# Side-chain substitutions in a minibinder against a GYD domain-containing protein

The target is a GYD domain-containing protein from a Chloroflexota bacterium, possibly a single domain of the full protein.

Target sequence: MARYLAQVSYTSEAMARLVNNPQDRGTSFRELIERLGGHVETFDFCFGEYHIATILEFPNDETMEAISMAVYASGAFKDMKITVLITMEGALRAMRRAQASGYEPPGT

Starting 64-residue binder: MDAEEAREALRRVRRPLEAMLRVMETPEEKAAAVALFLLSYGGFDPDDPEVQAAVEEFLEEVER

The two are predicted to dock like this:
């Protein structure tokens, strides 16, 4: 299972709809993600550039990307950012592999 | 929000939804993915029988 940080910003129109009809959409979201073979680690509303931040797990990147494209095409969101999360252990393996290949970092 | 609005939303984005559905393995996963879109688009309740019917109708059209 791969882990993702998904961050979305609602349009003004979509935000107005949320305020006018407050519902716990997080419960429905979790249930649907589970049916898709995923898992929701966190689902939080936030203030700033983004309005929702959620950490998800899915079986593969292809599933996450397909869902993201369809959801973004909905028009409810002003912006959507998906970041693949790598464990520190995974990052160390990648760094060691780069070191072994003779990679030289750019001059700093 | 009524079922006709859900059906119209699905028609508007049919091609991206079809692409998404190709990576799903089971009918249950496909139904969940379409319901997730509707929840995100307009807050359609996945437990509403009319929303469920719109999802099923869409999937039948795509699979014809």

The site is mostly helical. Target F29, L32, L36, A66, I67, M69, A70, V71 and A73, with loop residue F77, provide nonpolar surface, accompanied by polar or charged R25, S28, E31, R35, E62, E65 and S74. The binder meets it mainly through helices 1 and 2.

All structures are computed, and every statement about binding is a prediction from a modeled interface, not a measurement. Each mutant is compared with the parent sequence, the best design up to that point.

## A32S + A33N

The A32S + A33N mutant ranks far worse. In the parent sequence, binder A32 on helix 2 rests against target R35 and L36, while A33 grazes target L36. The mutant cannot be placed reliably on the target. Both new side chains are polar and less suited to a helix than alanine, which may weaken this close approach.

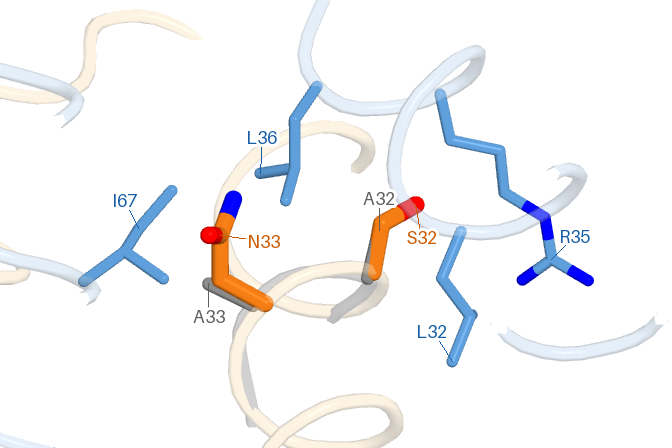
A32S + A33N overlaid on the parent pose near target L32, R35, L36 and I67, with old side chains gray, new ones orange and target residues blue. The close-ups each come from a single predicted structure, whose polar contacts are dashed; the discussion ignores those that don't recur across predictions.

## M20S + L39M

M20S + L39M is predicted to diminish binding. Binder M20 on helix 1 covers target A66, I67 and A70, whereas serine only skims A66, M69 and A70. On helix 2, M39 retains target S28 and F29 but gives up leucine's contacts with R25 and L32. Although binder L36 gains target V71, reduced nonpolar coverage probably explains the decline.

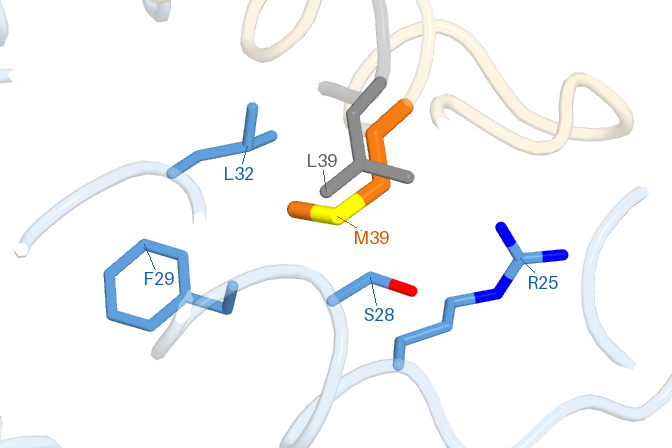
L39M beside target R25, S28, F29 and L32.

## V23R + A32I + S40V

The calculation strongly disfavors V23R + A32I + S40V. The original residues contact target E62 and A66 (V23), R35 and L36 (A32), and F77 (S40). Arginine could in principle pair with target E62, but no dependable binding mode emerges. Crowding by isoleucine at position 32 is one possible cause.

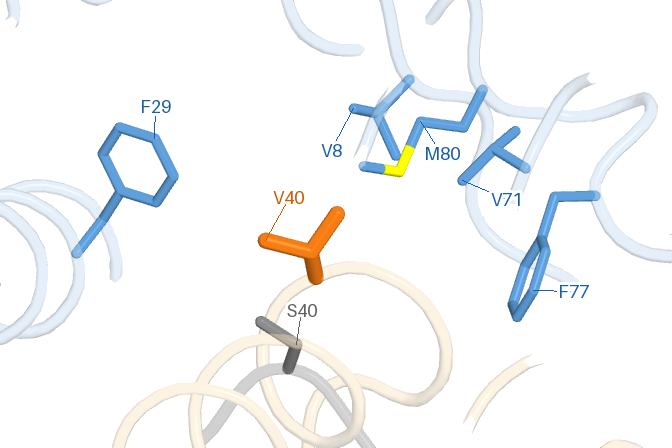
S40V among target V8, F29, V71, F77 and M80.

## L17F + L39F

L17F + L39F ranks about level with the parent sequence. Binder F17 firms up a marginal contact with target A70, and F39 keeps leucine's partners, target R25, S28, F29 and L32. Gains elsewhere include a salt bridge from binder D47 to target R35, but binder M20 loses target I67 and A70, and M24 loses I67. These changes may cancel, and neither substitution is kept.

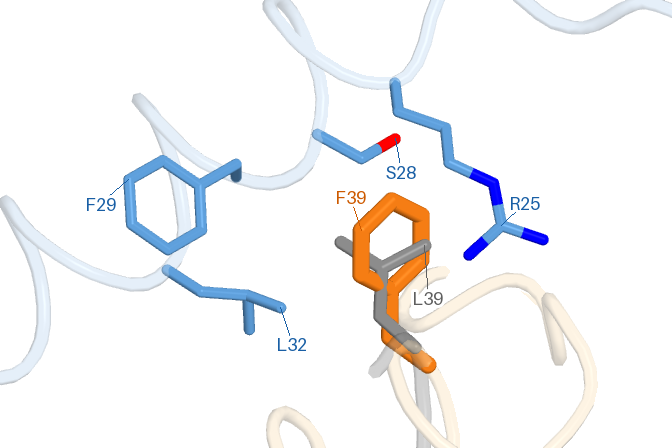
L39F against target R25, S28, F29 and L32.

## L39E + P46T

The L39E + P46T mutant is predicted to bind worse. Binder E39 forms a salt bridge with target R25 but leaves F29. In the loop after helix 2, T46 only brushes target S28 and L32, where proline sat snugly. The ion pair and a new hydrogen bond from the binder G43 backbone to target N21 apparently do not repay the lost packing.

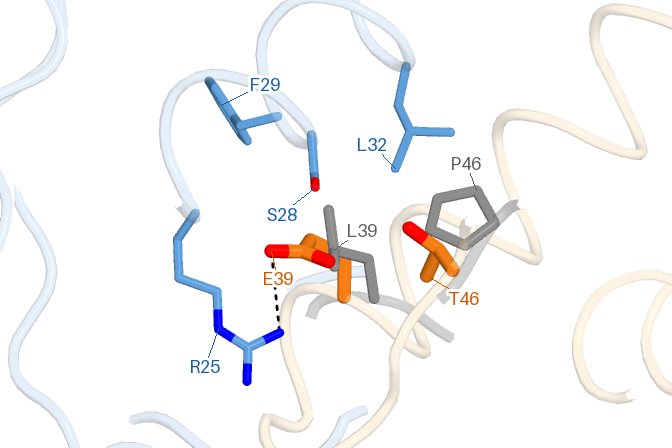
L39E + P46T near target R25, S28, F29 and L32.

## A33P + L36I + L39F

A33P + L36I + L39F ranks much worse, and its position on the target is uncertain. L39F was tolerated alongside L17F, so suspicion falls on the other substitutions. Proline removes a backbone hydrogen bond within helix 2, and isoleucine reshapes the side chain that lies against target F29 and L32.

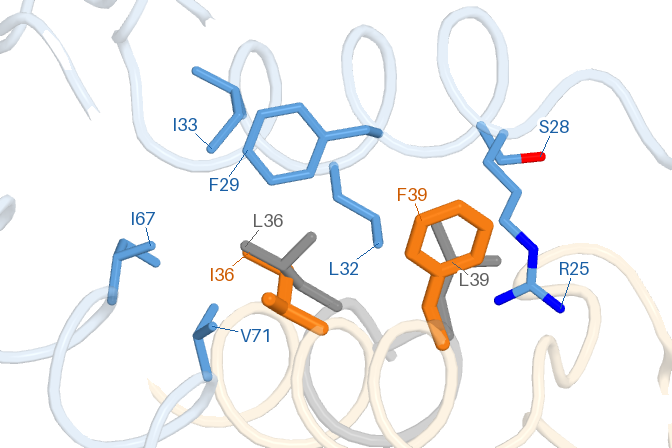
L39F and L36I with target R25, S28, F29, L32, I33, I67 and V71.

## L36A + E63R

A large loss of binding is predicted for L36A + E63R, which yields no trustworthy complex. Binder E63 on helix 3 has no consistent target contact. The likelier cause is therefore the shortening of binder L36, since alanine offers little surface to target F29 and L32.

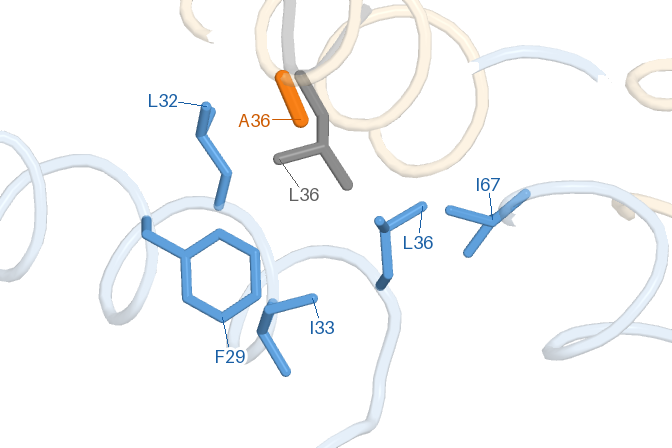
L36A overlaid on the parent pose, with target F29, L32, I33, L36 and I67.

## L36F + F37L + L39D

L36F + F37L + L39D is heavily disfavored by the calculation. On helix 2, it enlarges the residue facing target F29 and L32, removes the ring against target S74, and puts a short acid where leucine met F29. Any of these could be responsible, and the modeled arrangement is too uncertain to separate them.

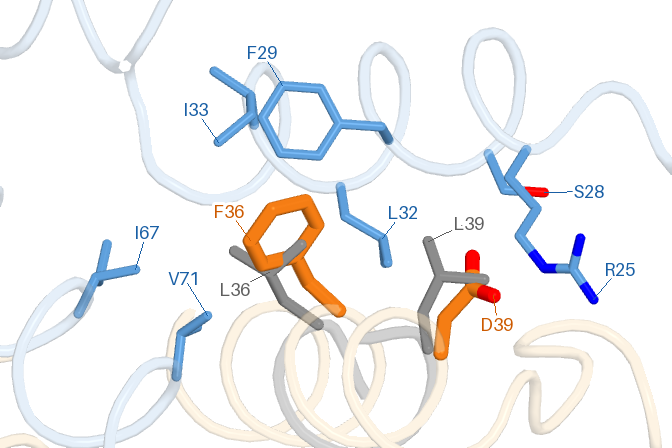
L36F and L39D overlaid on the parent pose, with target R25, S28, F29, L32, I33, I67 and V71.

## L17Y + A32Q + G43F

The L17Y + A32Q + G43F mutant ranks far below the parent sequence, with no well-defined complex. Binder L17 lies at the margin of target A70, A32 against R35 and L36, and G43 just within reach of Q23 and R25. All three positions gain bulk, and replacing glycine may also strain the binder loop.

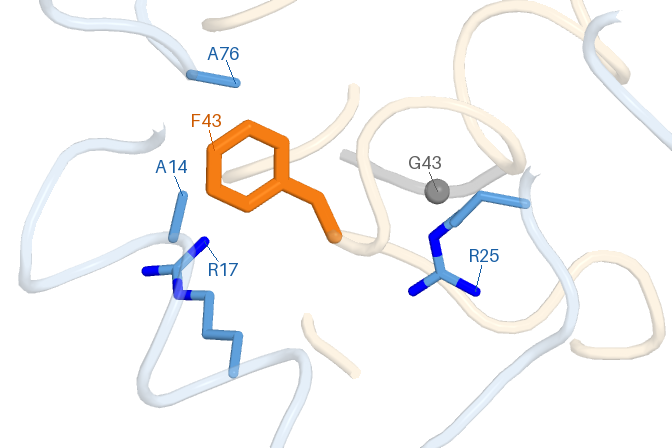
G43F near target A14, R17, R25 and A76.

## V23Y + S40F

V23Y + S40F is predicted to boost binding. Binder Y23 keeps valine's contacts with target E62 and A66. Where S40 met only target F77, F40 also reaches F29 and V71, plausibly filling a hydrophobic recess. Binder F37 gains target A73, although M20 and M24 lose target I67 and L39 loses L32. Neither substitution is tested alone, and both pass into the new parent sequence.

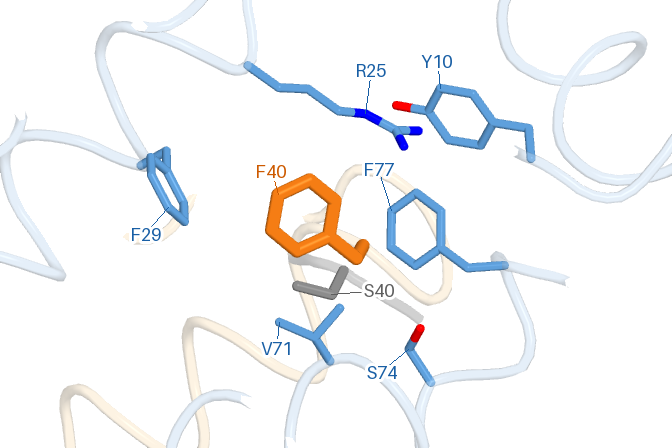
S40F among target Y10, R25, F29, V71, S74 and F77.

## Y23M + A32D + L36A

Y23M + A32D + L36A is predicted to bind far worse and has no settled placement. Binder L36, which now contacts target F29, L32 and I67, is again cut back, and the ring against target E62 and A66 is removed. Aspartate at position 32 might pair with target R35, but it would also bring a charge beside nonpolar target L36.

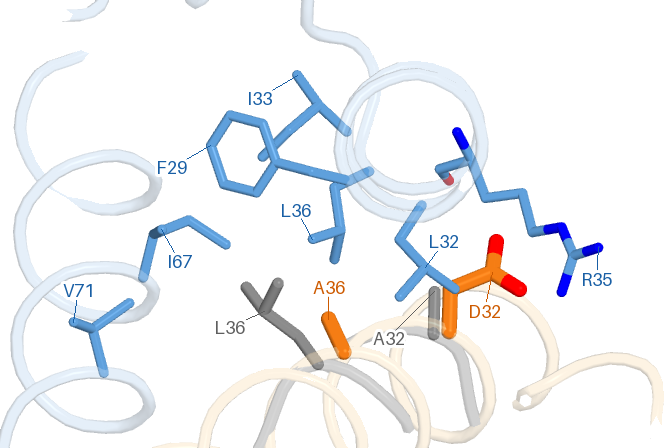
L36A and A32D overlaid on the parent pose, with target F29, L32, I33, R35, L36, I67 and V71.

## A32N + A35S

With A32N + A35S, the design ranks much worse. These helix 2 alanines contact target R35 and L36 (A32) and target L32 (A35). Their polar replacements give no reliable complex, suggesting that this face needs small nonpolar groups to sit close to the target leucines.

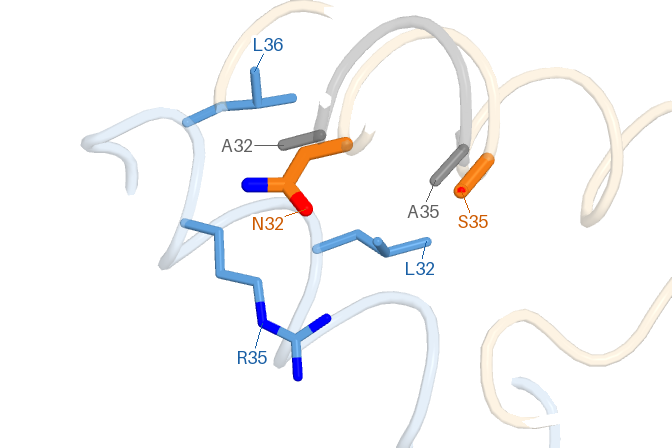
A32N + A35S facing target L32, R35 and L36.

## Y23R + L39K

Y23R + L39K is predicted to diminish binding sharply, leaving the binder's orientation unresolved. Arginine replaces the ring against target E62 and A66, where its charge seems suitable. Lysine, however, replaces the leucine against target R25, S28 and F29, and may be repelled by R25.

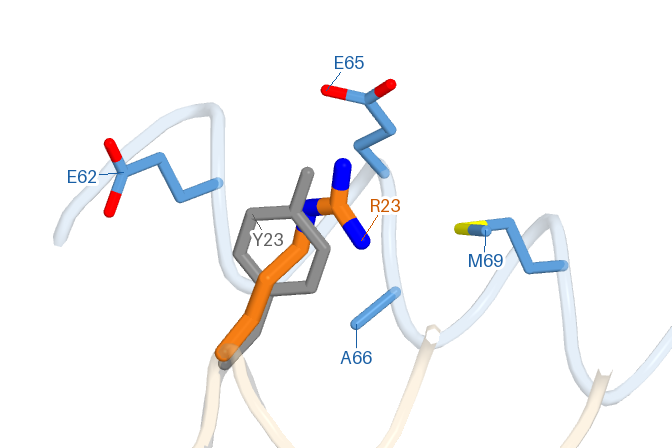
Y23R overlaid on the parent pose near target E62, E65, A66 and M69.

## V13N + F40S

The calculation favors V13N + F40S. Binder N13 on helix 1 lightly contacts target A73, as valine did, and also S74. S40 keeps target V71 and F77 but loses F29. Meanwhile binder P16 gains target A73 as F37 loses it, and M20 and M24 recover target I67. Helix 1 may be better seated, though the contacts do not clearly explain the gain. This mutant becomes the parent sequence.

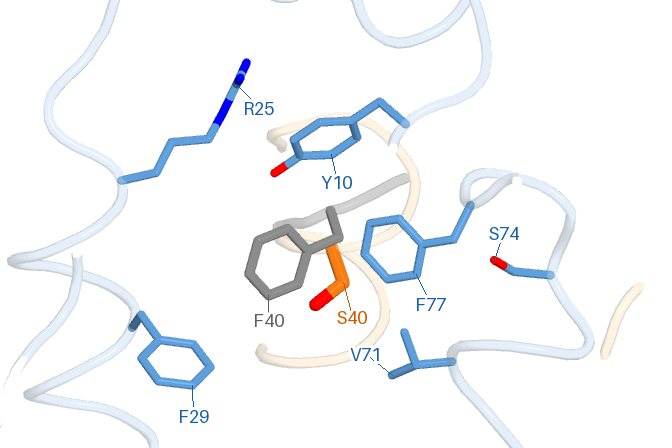
F40S among target Y10, R25, F29, V71, S74 and F77.

## A19E + M24L + S40F

A19E + M24L + S40F ranks better. Binder A19 had no stable partner, but E19 lies against target M69, probably through its aliphatic stem. L24, just after helix 1, keeps target L36 and exchanges I67 for A66, while F40 regains target F29. Binder M20 trades target I67 for M69, and Y23 adds E65 and M69. Broader coverage of M69 may contribute, and all three substitutions are carried forward.

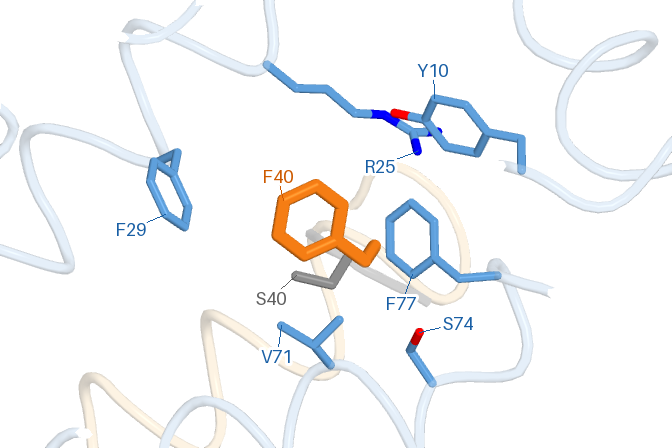
S40F with target Y10, R25, F29, V71, S74 and F77.

## L36M + L39R

L36M + L39R is strongly disfavored, and no credible complex is obtained. Flexible methionine replaces the leucine fitted against target F29, L32 and I67. Arginine replaces the one against target R25, S28 and F29, so charge repulsion from R25 is again plausible. The parent sequence is retained.

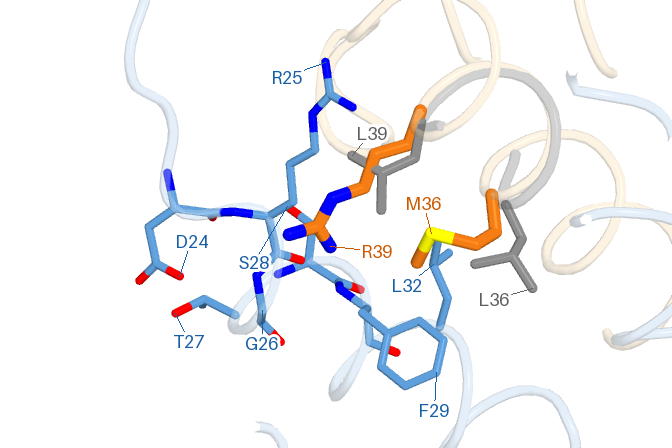
L36M + L39R near target D24, R25, G26, T27, S28, F29 and L32.

## Final design and interface requirements

The best design carries V13N + A19E + V23Y + M24L + S40F. It ranks far better than the starting binder, and its interface is predicted with confidence.

Final sequence: MDAEEAREALRRNRRPLEEMLRYLETPEEKAAAVALFLLFYGGFDPDDPEVQAAVEEFLEEVER

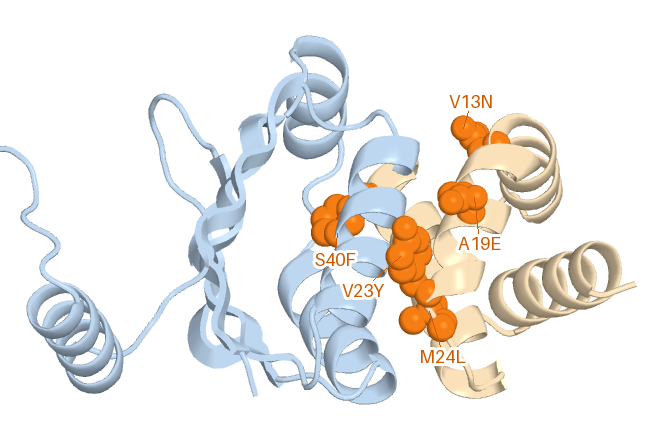
The final complex, with the target pale blue, the binder pale orange and side chains that differ from the start as orange spheres.

The predictions favor a nonpolar helix 2 face, with binder L36 against target F29, L32 and I67, and small A32 and A35 close to the target leucines. Every mutant altering binder position 32 or 36 ranks far worse, although each includes other changes. Position 39 appears to need a large hydrophobic residue against target F29, with leucine retained and phenylalanine tolerated. Binder P46 covers target S28 and L32, and F37 and Y41 meet target S74. At position 40, phenylalanine reaches target F29, V71 and F77, but serine also occurs in an improved mutant, so the ring is not shown to be essential.

On helix 1, the calculation favors long or aromatic side chains, with binder E19, M20 and Y23 spread over target A66, M69 and A70, and L24 adjoining them. The predictions argue against proline within helix 2, polar or bulky groups at position 32, shortening binder M20 or L36, and either charge at position 39, even one that forms a salt bridge with target R25.